The target was a leucine rich repeat variant from Nitrospirota.

Target sequence: MSSSKWNTANDPDTSPETLNGLSNDPDWLIRSAVAKNRNTPKETLKKLAKDNEWIVRNNIAINPNTPVDTLHELSNDKDTLVRINVGKNQHADIETVKKLSFDDKVWGVRKNATDSGRV

Starting binder: STREMYQAAADQLEEKLPMLPEAVREEMEKLIELVRSGKASRKEILKRYRALEKKDPNAADVFFAGMAKAMEKHGMPDEVPEFYRELQKR

Predicted structure:
Amino acid sequence: MSSSKWNTANDPDTSPETLNGLSNDPDWLIRSAVAKNRNTPKETLKKLAKDNEWIVRNNIAINPNTPVDTLHELSNDKDTLVRINVGKNQHADIETVKKLSFDDKVWGVRKNATDSGRV
Amino acid sequence: STREMYQAAADQLEEKLPMLPEAVREEMEKLIELVRSGKASRKEILKRYRALEKKDPNAADVFFAGMAKAMEKHGMPDEVPEFYRELQKR
């Protein structure tokens, strides 16, 4: 039964509506799979970007379909890995990558944003 | 401690086993036992992680997440980026 939700959340063919429903699951494991799924609708990605689990937010930072404004918000995330992955996301706008490259308090975040080659 | 972190990671991952596809449960169980034992080198853990990743990358993400959460809980936040970098190496 629980493997059924896991399989559904990871299935690239799962409907956006089903993925949105699964994004409300109490288990962070299911929500993190939804955050990673390329078929997850943009409004669901925006919601999961505010998830209390950093691992869920980290998967939003990695997802190539995450909206630009959501990536910009995640560039202020308290967790270092989330900010690193925003700087590595090729869909982050240049303003976001520049901020991470020059202004971030953590050297590793600045380095990864710079290494993306966009600044 | 590192041992406490590994025990916490193993406990959390074991709790999640029923959610994984049956096809990868045995491989994940072996990886969990390596972590719990405290005997496996980092190289052996990475080798088994790579094997799991090749078979089911989503199951490998579960292992990463469990280790990362345990590292965060046990006061090793600086090790999370290093651990992540090691998992990305070939």

Nothing was measured at the bench: every structure and outcome below was a computer prediction.

## Candidate 1

Predicted affinity following L20F/N58V/K69H turned out lower than for the starting binder, which remained the incumbent. Binder L20 had rested on target W6, binder N58 had hydrogen-bonded to target N10 and K36, and binder K69 had lain across target W28 and I55 while forming a salt bridge with E53. The variant could not be placed reliably. Valine has no polar side-chain group, and histidine is shorter than lysine and mostly neutral, so lost polar pairings were a plausible cause.

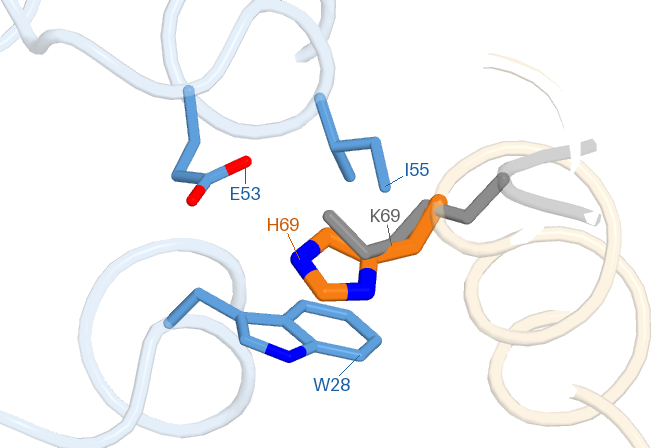
Binder K69H near target W28, E53 and I55, with the old side chain gray, the new one orange and target residues blue. Dashes in these pictures mark polar contacts in a single prediction; the text goes by what most predictions agree on, which may be fewer bonds.

## Candidate 2

For K16Y/N58W/E72I, the computed binding call was much weaker than the incumbent. The changes removed the side chains behind binder K16's salt bridge to target D27, binder E72's hydrogen bond to target W54, and binder N58's hydrogen bonds. No dependable complex emerged, though tryptophan may also have been too large for the space beside target W6 and N10.

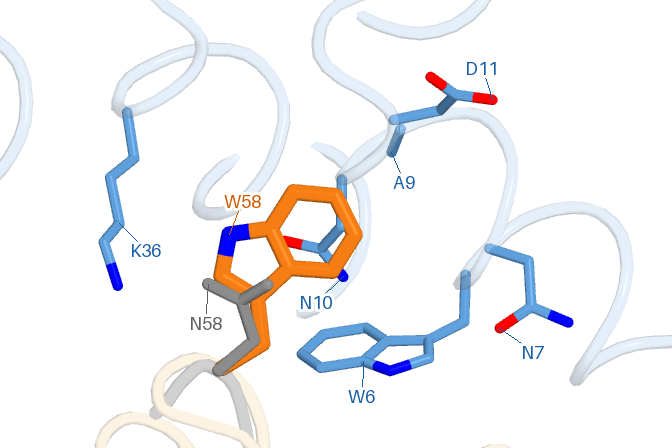
Binder N58W overlaid on the incumbent's pose, near target W6, N10 and K36.

## Candidate 3

N58E/A65E probably impaired binding severely, according to the prediction. Binder A65 had fitted against target W28 and I55, a nonpolar patch where burying a charge would be costly. Glutamate at binder position 58 also lacked asparagine's hydrogen-bond donor. Either could have mattered, but the variant's placement was too uncertain to tell.

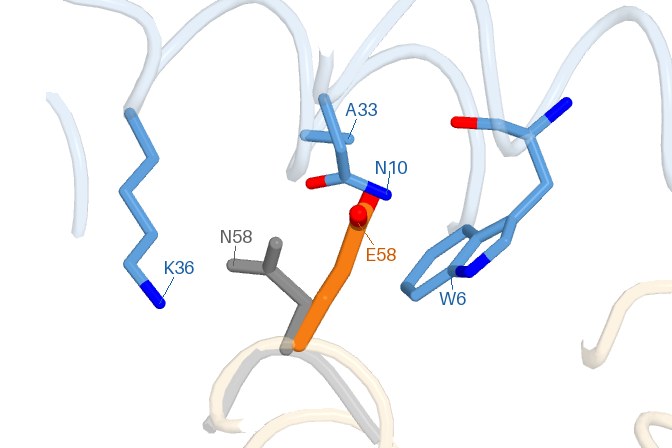
Binder N58E overlaid on the incumbent's pose, near target W6, N10, A33 and K36.

## Candidate 4

With K16R/V62R/A68F present, the binder's hold was predicted to loosen. Binder V62 had sat against target W6 and L29, and binder A68 against target W54. The new contacts were unresolved. K16R preserved the charge facing target D27, but all three side chains grew, so crowding was one possible explanation.

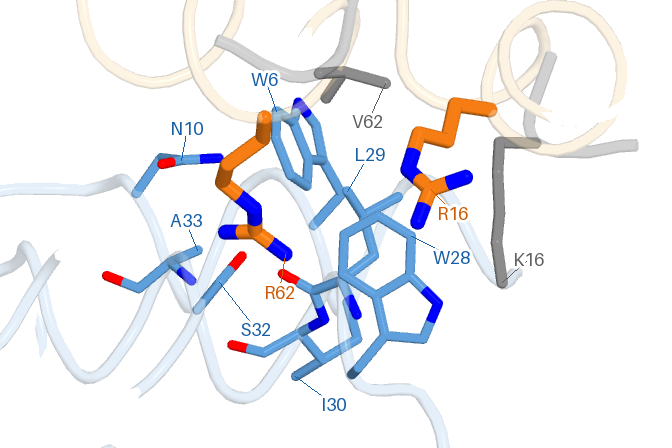
Binder K16R/V62R overlaid on the incumbent's pose, near target W6, W28, L29 and I30.

## Candidate 5

Modelled affinity after F64W/E72Q came out higher. Binder F64 had only grazed target L81, whereas the larger W64 packed against both L81 and W54 of the target. Binder Q72 kept the packing and hydrogen bond to target W54 and added a hydrogen bond to target D79, where glutamate had faced a like charge. Fuller packing and relief of repulsion could both have helped, and the pair was carried forward.

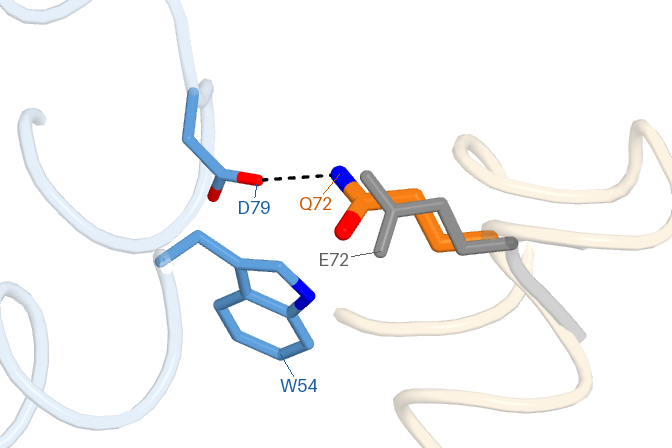
Binder E72Q beside target W54 and D79.

## Candidate 6

The prediction for K16L/D61N was greatly weakened binding relative to the incumbent. Binder K16 had formed a salt bridge with target D27 while leaning on target W28 and L29, and binder D61 had paired with target K36. No trustworthy pose was found. Neutral replacements could form neither salt bridge, suggesting that at least one was important.

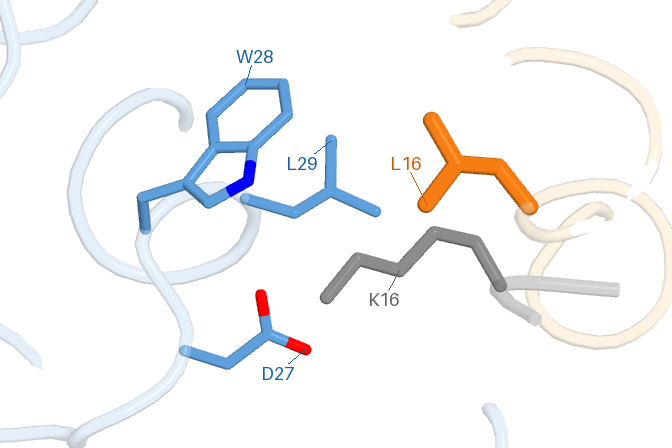
Binder K16L beside target D27, W28 and L29.

## Candidate 7

A51K/D56N was predicted to improve binding and joined the incumbent. Binder position 51 made no consistent target contact before or after, and N56, in a binder loop, gained only a glancing touch on target W6. The contacts did not explain the gain.

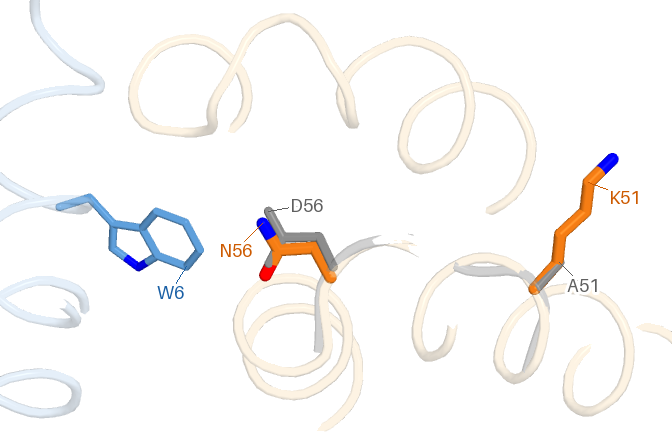
Binder A51K/D56N shown with target W6.

## Candidate 8

With W64F/Y84R in place, the modelled grip loosened. Binder W64 had covered target W54 and L81, and binder Y84 had also rested on that leucine. Neither replacement kept a steady contact, so the loss likely came from uncovering this hydrophobic patch.

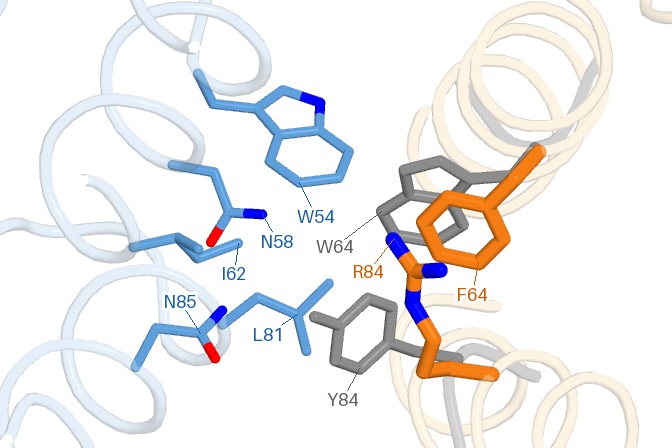
Binder W64F/Y84R near target W54, I62, L81 and N85.

## Candidate 9

Computed affinity following M19F/L20Y fell steeply. M19, at the end of the binder's first helix, had nestled among target D27, L29 and I30, with its neighbor L20 against target W6. The variant had no reliable pose, but rigid rings may have fitted these surfaces less well than the more adaptable aliphatic chains.

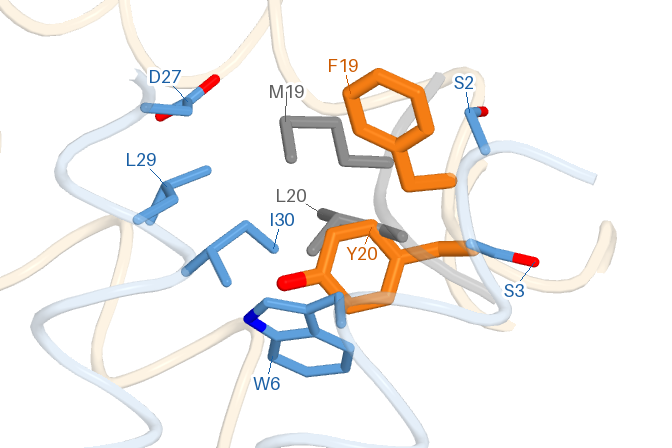
Binder M19F/L20Y overlaid on the incumbent's pose, near target W6, D27, L29 and I30.

## Candidate 10

The computed call on L20F/N56H/V80L was far weaker binding than the incumbent's. Binder F20 still met target W6, binder H56 lost its predecessor's light touch there, and binder position 80 switched from target W54 to L81. Elsewhere, binder M19 left target D27 and I30 and picked up W6, and binder K16 came off target W28. A new hydrogen bond from binder Y84 to target N85 apparently did not compensate for the rearranged packing.

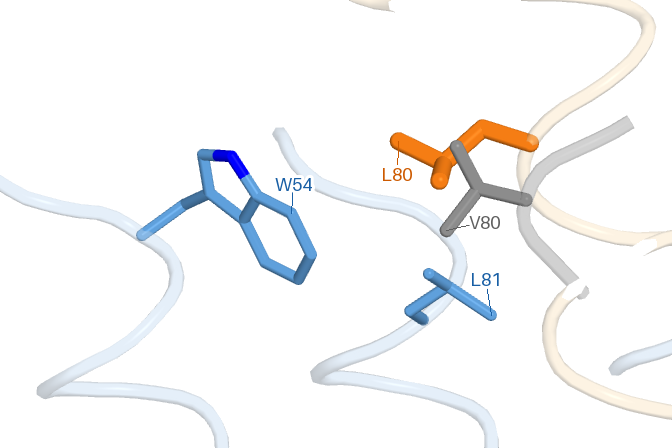
Binder V80L beside target W54 and L81.

## Candidate 11

L20D/N56R was expected to impair binding badly. Both binder positions had faced target W6, the leucine closely and the asparagine faintly. The new arrangement was uncertain, but a short, charged aspartate was likely a poor substitute for leucine against an indole ring.

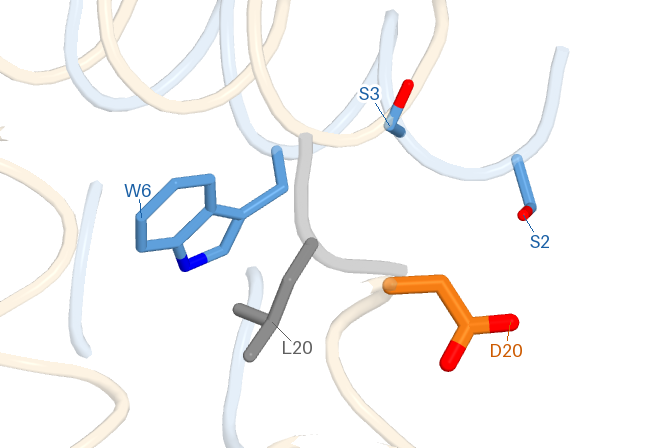
Binder L20D overlaid on the incumbent's pose, near target S2, S3 and W6.

## Candidate 12

Once M19W/P81Y was present, the predicted hold slackened greatly. Binder W19 retained target D27, L29 and I30 and added W6, while binder Y81 met target I84 as proline had. Binder Y84 gained a hydrogen bond to target N85, and binder K16 lost target W28, both as in candidate 10. That might have reflected a shifted fit, but the contacts did not account for so large a drop.

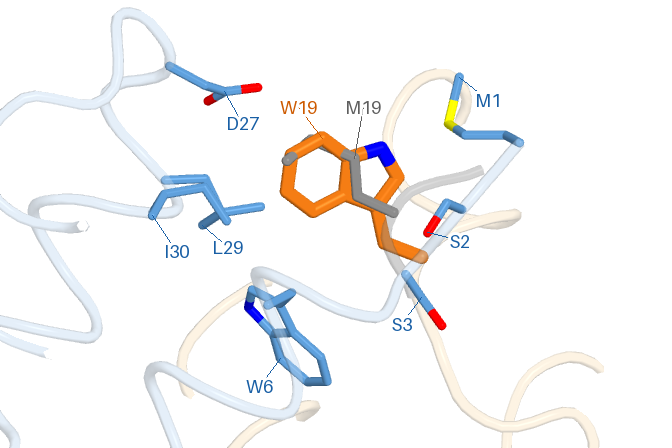
Binder M19W near target W6, D27, L29 and I30.

## Candidate 13

Affinity after K16S/Y84E was predicted to be lower. Binder S16 lost the salt bridge to target D27 and the packing on W28, merely brushing target L29. Binder E84 only skimmed target L81 and N85, where tyrosine had packed against the leucine. Binder Q72 also lost its hydrogen bond to target W54. Shorter side chains seemed to thin the interface at both ends.

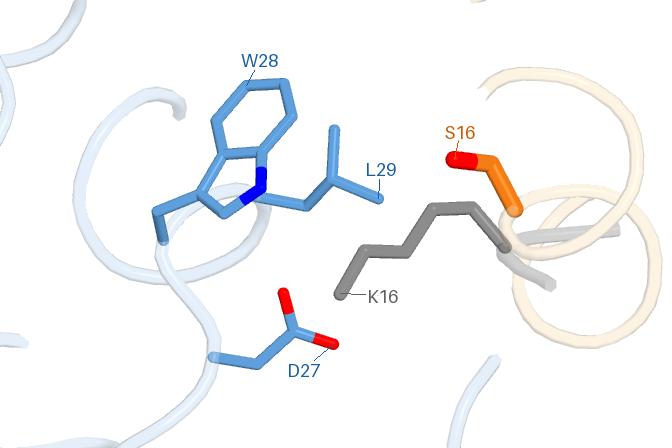
Binder K16S beside target D27, W28 and L29.

## Candidate 14

For P81I/Y84W, the modelled call was improved binding, making this the new incumbent. In the binder's fifth helix, I81 kept target I84 and added T80, while binder W84 extended from target L81 to I84 and K88. The broader nonpolar coverage presumably outweighed the loss of binder Q72's hydrogen bond to target W54, though neither change was tested alone.

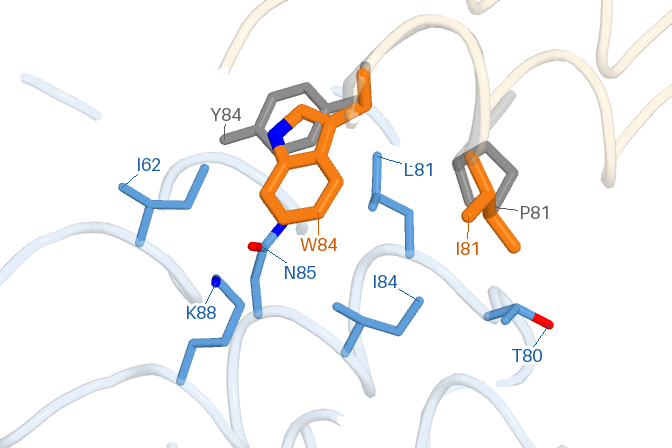
Binder P81I/Y84W near target T80, L81, I84 and K88.

## Candidate 15

L20P/N58D probably did great harm to binding, going by the model. Binder L20 and N58 had both lain against target W6, with the asparagine also touching target N10 and hydrogen-bonding to target K36. No credible pose remained. Aspartate could in principle have paired with that lysine, but it brought a charge next to the tryptophan, and proline may have distorted the binder's loop.

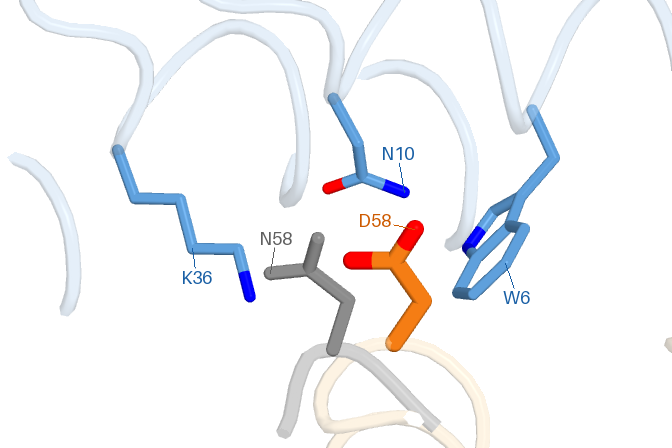
Binder N58D overlaid on the incumbent's pose, near target W6, N10 and K36.

## Candidate 16

Given E26P/V62A/P77Q, the binder's hold was predicted to tighten, and all three changes were kept. Binder position 26 had no steady target contact either way. Binder A62 gave up target W6 and only grazed L29, while binder Q77 newly brushed target D79, T80 and L81. Other contacts grew: binder Q12 met target W28, binder D61 packed against target K36, and binder Q72 regained its hydrogen bond to target W54. A smaller residue at binder position 62 may have let the helices settle, consistent with the setback involving V62R, but its effect was not isolated.

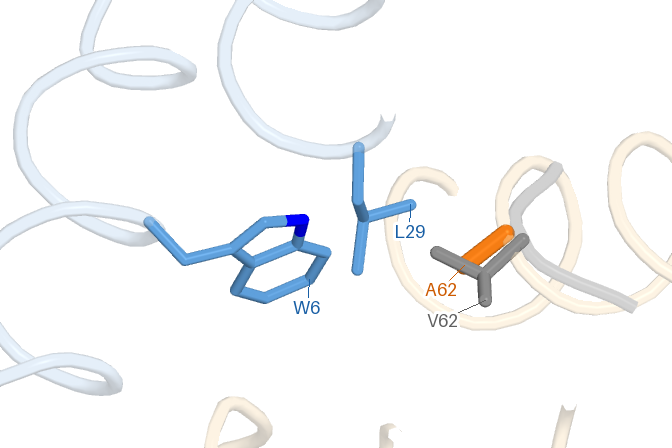
Binder V62A beside target W6 and L29.

## The resulting design

Candidate 16 was the best overall, with predicted binding far better than the start. It carried E26P/A51K/D56N/V62A/F64W/E72Q/P77Q/P81I/Y84W.

Final binder: STREMYQAAADQLEEKLPMLPEAVRPEMEKLIELVRSGKASRKEILKRYRKLEKKNPNAADAFWAGMAKAMQKHGMQDEVIEFWRELQKR

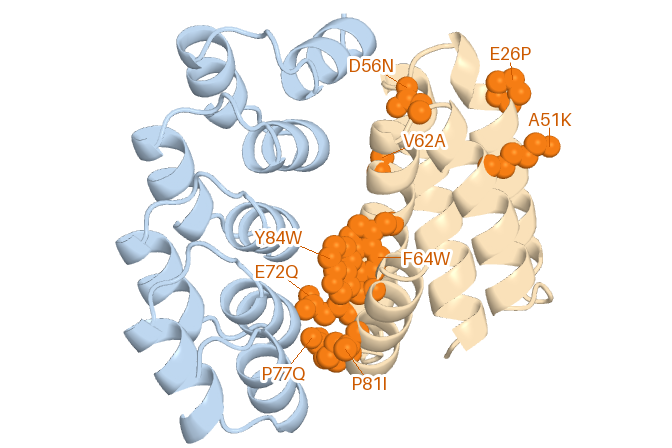
The whole final complex, with the target pale blue, the binder pale orange and side chains that differ from the start as orange spheres.

## What the predictions favored

Changes always came in groups, so preferences at single positions were inferences. Around target L81 and I84, the predictions favored generous hydrophobic coverage, with tryptophan at binder positions 64 and 84 and isoleucine at 81. Beside target W54 and D79, they favored a neutral amide at binder position 72.

Elsewhere they favored keeping the original chemistry: binder K16 and D61 for salt bridges to target D27 and K36, binder N58 as a compact amide among target W6, N10 and K36, and flexible binder M19 and L20 against target L29, I30 and W6. Binder A65, A68, K69 and V80 covered the patch formed by target W28, W54 and I55, with the lysine also pairing with target E53. Small side chains appeared to suit binder positions 62, 65 and 68.

The predictions disfavored candidates that removed the salt bridges, replaced binder N58, put aromatic rings at binder positions 19 or 20 or proline at 20, or introduced charge at binder positions 20, 62, 65 or 84, where the target presented mostly nonpolar surface.